# Side-chain edits in a minibinder against a DUF2087 domain-containing protein

Target, a DUF2087 domain-containing protein from Actinomyces: MDHDSPAHVDACRRFFRDGRLRDLPRRHGARGPVLDLVAASVLDEGEHVDERRLTERLAGVVDDPVLMRRLLVDSGRVHRTADGTDCWLGQVPPEASPTTGTAHP

Starting minibinder, 68 residues: PLSEEEREALRIVDESVKKYLEEEKKNGGSEEEILSFLARLMNKFRNYPRKYRILVLKRMFKTIEENQ

Computed backbone of the complex, before any changes:
Amino acid sequence: MDHDSPAHVDACRRFFRDGRLRDLPRRHGARGPVLDLVAASVLDEGEHVDERRLTERLAGVVDDPVLMRRLLVDSGRVHRTADGTDCWLGQVPPEASPTTGTAHP
Amino acid sequence: PLSEEEREALRIVDESVKKYLEEEKKNGGSEEEILSFLARLMNKFRNYPRKYRILVLKRMFKTIEENQ
């Protein structure tokens, strides 16, 4: 039975449909790259939007924008006021700064 | 109508994703590896305006869906 051979093909189809992210990796350790990818696509550096606007943008690129928004906030990639009136990018994505010494050459 | 800059970004995405998928077929891959690849590819566009980055993201997803 060679139906297991295209496991990576199945993973691609599971995650992506109609130009949108339809699902998330179940393994929490695998989520970092997708969180970076989505955060970088929906907010400009220094841009502030309310939670409704952020969710609207997310809905254009993922199937479950409420979940994605929560994951972005929980991971620190997006900051949010407690009342959701203001959301903006975290200043330093964890993956983009491998060390804290980048301020000095 | 797409600008020339938007067309060029989409060509880069298509080429990069298709090359990645060709290599994945030969070498295998995991869910984590493809998502890491897409994050690295998006990073090349970090200085582009948000509307271009959203176009890039959607194109990445579409190209993967169509080319497997």

The site centres on a hydrophobic surface formed by target Cys12, Phe15, Phe16, Leu21, Pro25, Pro33, Val34 and Leu37. Target Arg13, Arg14 and Arg27 border it, and Asp44, Glu47 and Arg57 form a further charged patch. The binder covers the site mainly with helices 2 and 3.

All structures and binding outcomes here are computer predictions, not measurements. Each mutant is built on, and compared with, the best design so far, called the reference.

## Leu35Ile and Glu65Arg

Predicted affinity with Leu35Ile and Glu65Arg is compromised. In the reference, Leu35 on helix 2 lies against target Phe15, Phe16, Pro25 and Val34, while Glu65 on helix 3 meets target Arg17 and hydrogen-bonds to the Asp18 backbone. The mutant cannot be placed reliably, so its contacts are unknown. A poorly fitting β-branched residue or repulsion from target Arg17 could be responsible. Both edits are dropped.

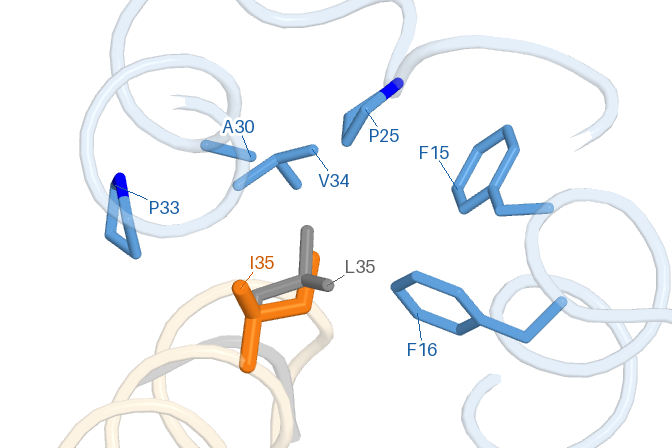
Leu35Ile near target Phe15, Phe16, Pro25 and Val34, with the old side chain gray, the new one orange and target residues blue. Each close-up shows one of several predicted models, with close polar atoms joined by dashes; the description keeps to bonds found in a majority of the models.

## Ile34Thr

In terms of binding, Ile34Thr is predicted to leave the binder on par with the reference. This helix 2 residue trades target Cys12 for His8, and binder Ile64 loses target Phe16, among other shifts. The position appears to tolerate a smaller, polar side chain, but the edit is not kept.

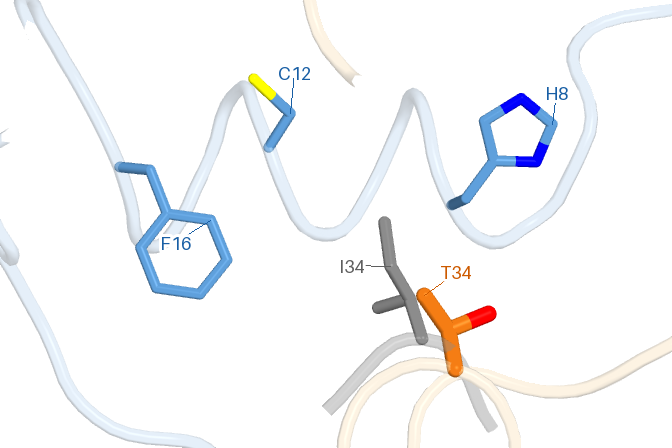
Ile34Thr with target His8, Cys12 and Phe16.

## Ala39Met and Gln68Asp

The binder with Ala39Met and Gln68Asp is a weaker predicted hit than the reference. Met39 on helix 2 meets target Pro33 more fully than alanine does. At the C-terminus, Gln68 contacts target Val9 and hydrogen-bonds to Arg13, whereas Asp68 only grazes target His3 and Arg13. Aspartate may be too short despite its suitable charge, though neither edit is tested alone. The reference stands.

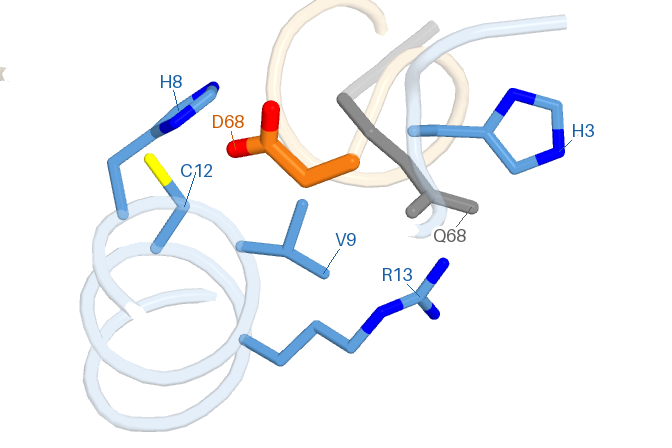
Gln68Asp with target His3, Val9 and Arg13.

## Glu24Leu and Glu31Asp

The mutant with Glu24Leu and Glu31Asp shows essentially no change in computed affinity. Position 24 on helix 1 loses target His8. On helix 2, Asp31 leaves target Ala11 and Phe15 for Cys12, hydrogen-bonding to its backbone. These changes may offset each other, and neither edit is carried forward.

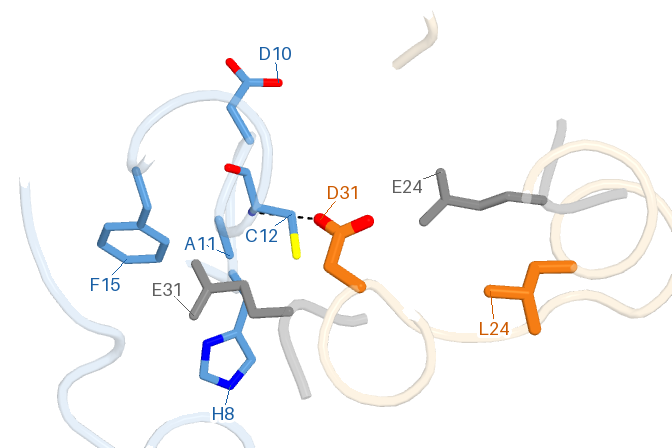
Glu31Asp and Glu24Leu with target His8, Ala11, Cys12 and Phe15.

## Gly29His and Arg50Asp

With Gly29His and Arg50Asp, predicted affinity is greatly diminished, and no reliable complex emerges. In the reference, Arg50 on helix 3 rests against target Val42 and Arg57 and forms a salt bridge with Glu47, which aspartate would probably repel. Loop residue Gly29 only brushes target His8, but histidine could strain a turn suited to glycine. Either edit may be at fault, and both are discarded.

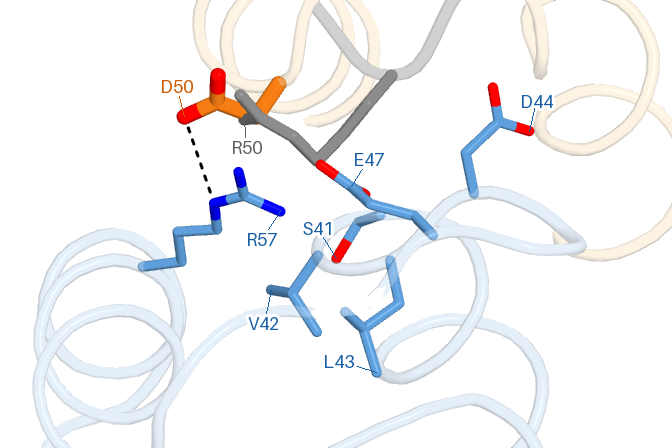
Arg50Asp with target Val42, Asp44, Glu47 and Arg57.

## Leu38Met and Arg50Leu

Leu38Met and Arg50Leu together undermine the modelled interaction. Met38 on helix 2 keeps target Leu37 and adds Phe16. Leu50 keeps target Val42 and Arg57 and adds Leu43, but cannot pair with Glu47. The extra nonpolar contact seemingly fails to replace the salt bridge, although Met38 may share the blame. The reference is unchanged.

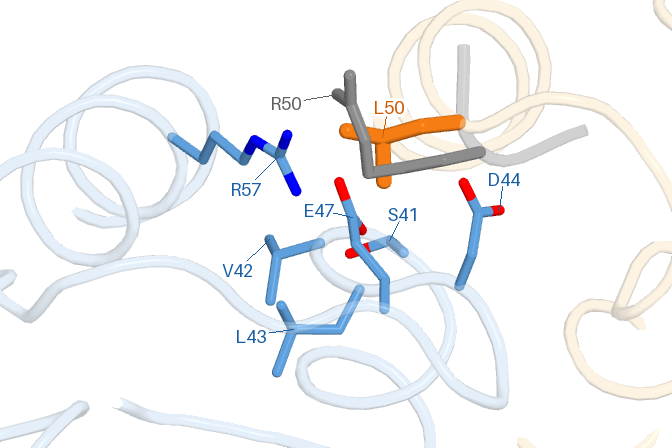
Arg50Leu with target Val42, Leu43, Glu47 and Arg57.

## Glu24Met and Leu35Phe

Predicted affinity with Glu24Met and Leu35Phe is improved. Met24 touches target His8, as glutamate does. Phe35 retains target Phe15, Phe16, Pro25 and Val34 and also reaches Leu21 and Pro33, while binder Arg46 gains a salt bridge to target Glu45. Fuller coverage of the hydrophobic surface by the aromatic ring is a plausible cause, though it is not isolated. This mutant becomes the reference.

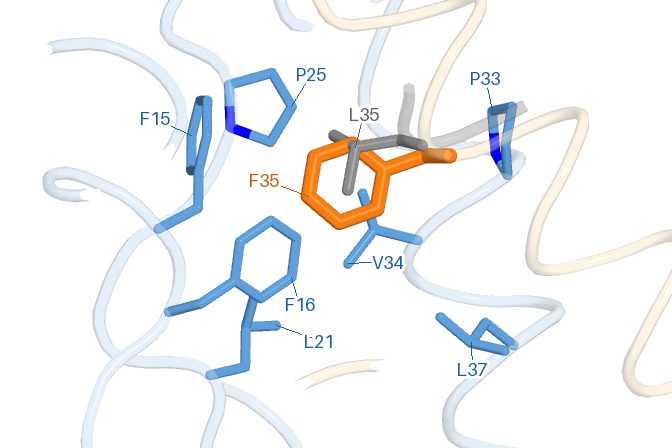
Leu35Phe with target Phe15, Phe16, Leu21, Pro25, Pro33 and Val34.

## Phe35Tyr and Glu65Met

For binding the target, Phe35Tyr and Glu65Met are expected to make the binder far inferior to the reference. Tyr35 loses target Leu21 and picks up Cys12 and Ala30, suggesting that the ring shifts to accommodate a hydroxyl in nonpolar surroundings. Met65 moves from target Arg17 to Arg13 and Phe16 and gives up the hydrogen bond to the Asp18 backbone. Either change could be costly, and both are dropped.

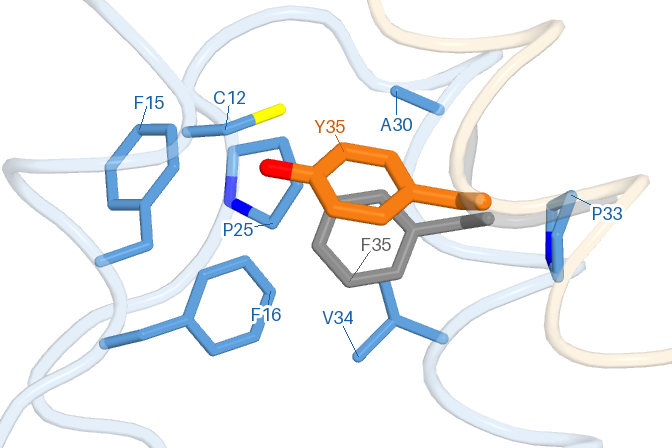
Phe35Tyr with target Cys12, Phe16, Pro25 and Ala30.

## Ser36Thr and Arg46Ala

The binder with Ser36Thr and Arg46Ala is predicted to be a comparable hit to the reference. Thr36 on helix 2 has only a glancing version of serine's contact with target Pro33, and Ala46 in the following loop loses the bridge to target Glu45. Helix 3 contacts also adjust. Neither weakened interaction appears essential, and the reference stays.

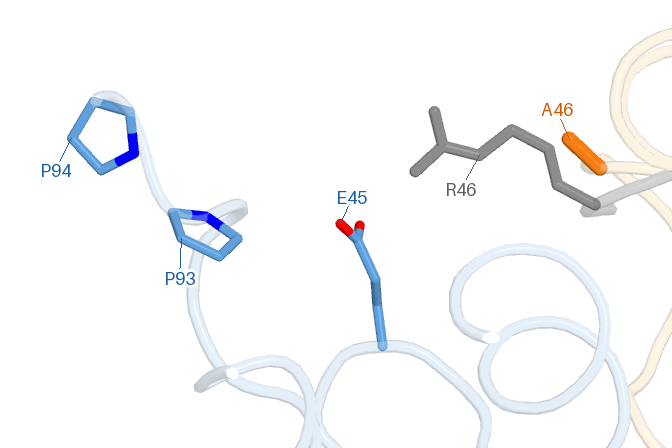
Arg46Ala with target Glu45, Pro93 and Pro94.

## Arg46Ile

Arg46Ile brings no appreciable change in computed affinity. The bridge to target Glu45 again disappears, and Ile46 only skims target Ala40. This single edit supports the view that the bridge contributes little, perhaps because water competes for both charges. Binder Arg46 is retained.

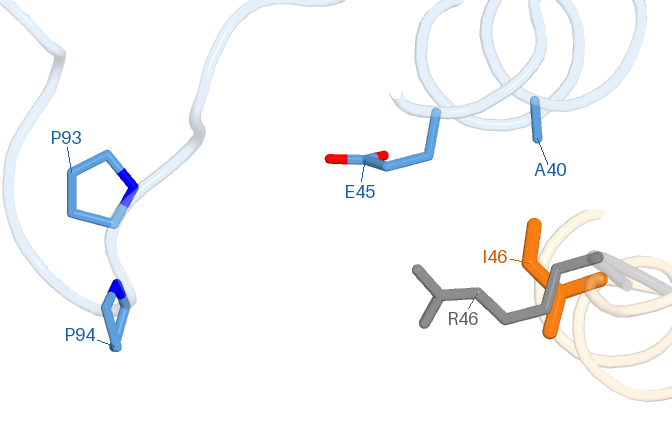
Arg46Ile with target Ala40 and Glu45.

## Leu38Pro and Asn67Phe

With Leu38Pro and Asn67Phe, predicted affinity improves over the reference. Leu38 contacts target Phe16 and Leu37, whereas Pro38 hardly reaches the latter. Near the C-terminus, Asn67 has no lasting partner, but Phe67 lies against target Val9 and hydrogen-bonds through its backbone to target Arg13. Binder Glu65 also gains a hydrogen bond to the target Gly19 backbone.

Proline usually destabilizes a helix, and some contacts lapse, including the bridge from binder Arg50 to target Glu47. The new terminal contacts may outweigh these costs, or proline may usefully reshape helix 2. Both edits enter the reference.

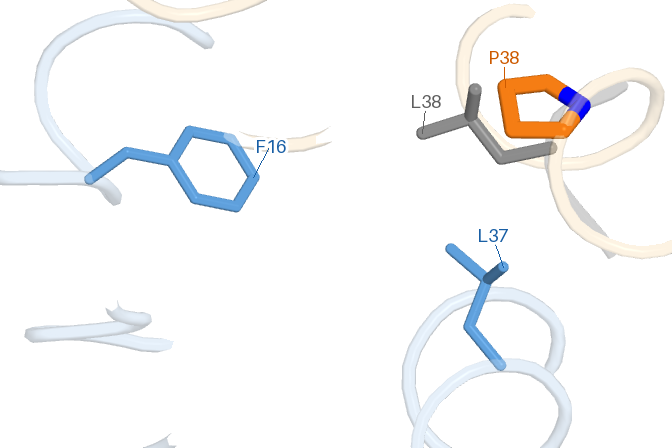
Leu38Pro with target Phe16 and Leu37.

## Glu32Asn

Glu32Asn reinforces the modelled interaction. On helix 2, Glu32 touches target Ala30 and Pro33, while Asn32 touches target Arg27 and Ala30. Binder Glu31 gains target Ala11 and a salt bridge to Arg14, and binder Ile34 exchanges target Val9 for Phe15. The shorter, neutral side chain may let this end of the helix seat better, so the benefit could be indirect. The edit is carried forward.

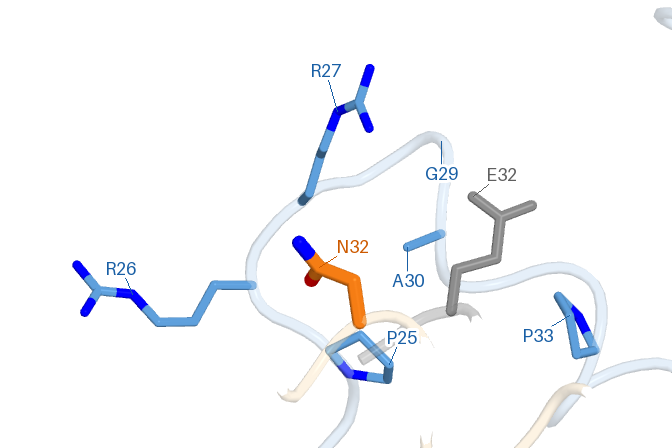
Glu32Asn with target Arg27, Ala30 and Pro33.

## Lys58Arg and Ile64Val

Predicted affinity with Lys58Arg and Ile64Val is severely compromised. Both helix 3 positions keep their partners: target Val61 for residue 58, and target Cys12 and Phe16 for residue 64. The contacts do not explain the loss, and neither edit is kept.

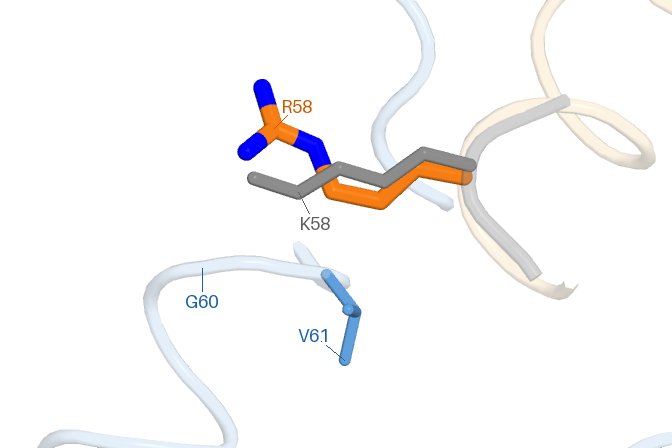
Lys58Arg with target Gly60 and Val61.

## Lys25Arg

Lys25Arg leaves expected binding on par with the reference. Neither side chain at this helix 1 position consistently reaches the target, and the charge is conserved, which fits the neutral result. Lysine stays.

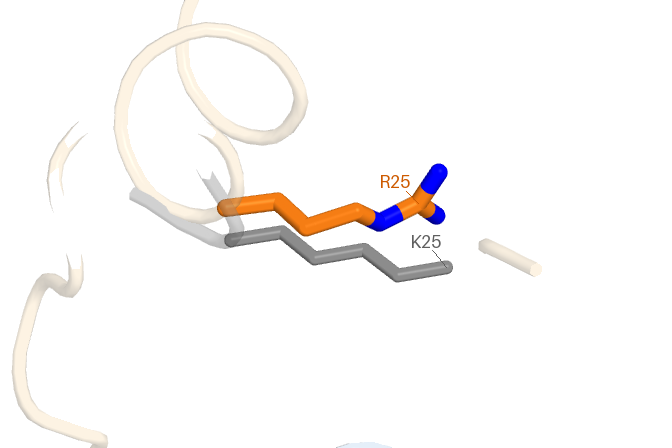
Lys25Arg, with no target residue near enough to be drawn.

## Ser16Glu and Asn47Lys

The binder with Ser16Glu and Asn47Lys is a comparable predicted hit to the reference. Position 16 on helix 1 and position 47 in a loop lack persistent target partners before and after, which probably explains why the new charges are tolerated. Binder Arg46 regains target Glu45 and binder Glu31 loses target Ala11. The edits are not adopted.

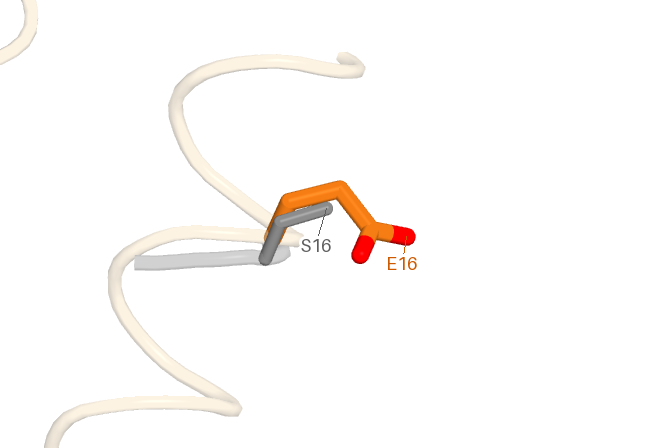
Ser16Glu, with no target residue near enough to be drawn.

## Phe61Leu

Phe61Leu causes a large loss in computed affinity. Phe61 on helix 3 sits against target Phe16, Leu21 and Val61. Leu61 keeps only the first of these and turns to target Gly19 and Arg20. The bridge from binder Glu31 to target Arg14 also breaks, suggesting that the ring both fills the hydrophobic surface and helps position the whole binder. Phenylalanine is retained.

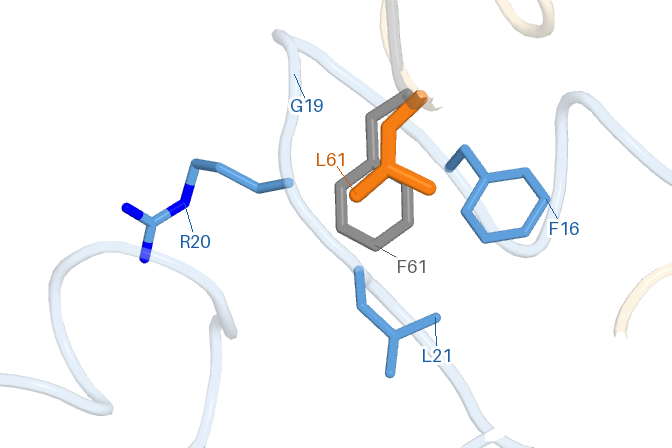
Phe61Leu, with the old binder laid onto the new pose, near target Phe16, Gly19, Arg20 and Leu21.

## The resulting design and what the target favors

Best design overall: PLSEEEREALRIVDESVKKYLEEMKKNGGSENEIFSFPARLMNKFRNYPRKYRILVLKRMFKTIEEFQ

It carries Glu24Met, Glu32Asn, Leu35Phe, Leu38Pro and Asn67Phe. Its predicted binding is far better than that of the start, and its interface is modelled with confidence. In this complex, binder Arg50 again bridges to target Glu47. Binder Met24, Pro38 and Phe67 are not among the steady contacts, so their individual roles remain uncertain.

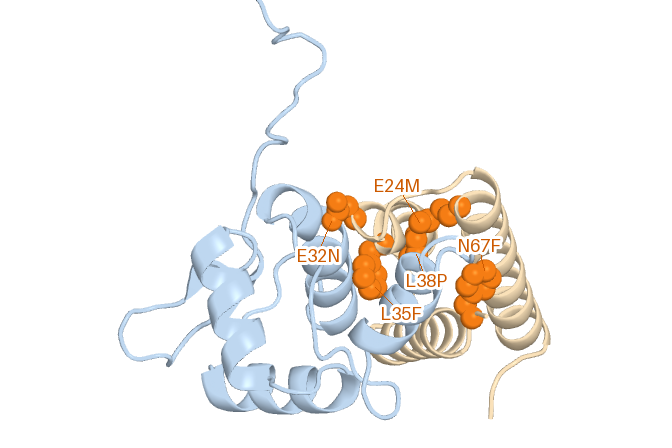
The final complex, with the target pale blue, the binder pale orange and side chains that differ from the start as orange spheres.

The predictions favor phenylalanine at binder positions 35 and 61, covering the hydrophobic surface around target Phe16 and Leu21. The evidence is most direct for position 61. Nonpolar binder residues Ile34, Met42, Leu57 and Ile64 extend this core. At the rim, the predictions favor a short, neutral asparagine at binder position 32, with Glu31 facing target Arg14. They also favor keeping binder Arg50 opposite target Glu47 and binder Glu65 within hydrogen-bonding reach of the target loop backbone. Binder Arg53 pairs with target Asp44 but is untested.

The clearest change to avoid is leucine at binder position 61. Isoleucine or tyrosine at 35, replacement of Arg50 or Glu65, and the pairs Ala39Met with Gln68Asp and Lys58Arg with Ile64Val all accompany weaker predicted binding, though only in double mutants. The edits tried at binder positions 16, 25, 36, 46 and 47 make little predicted difference.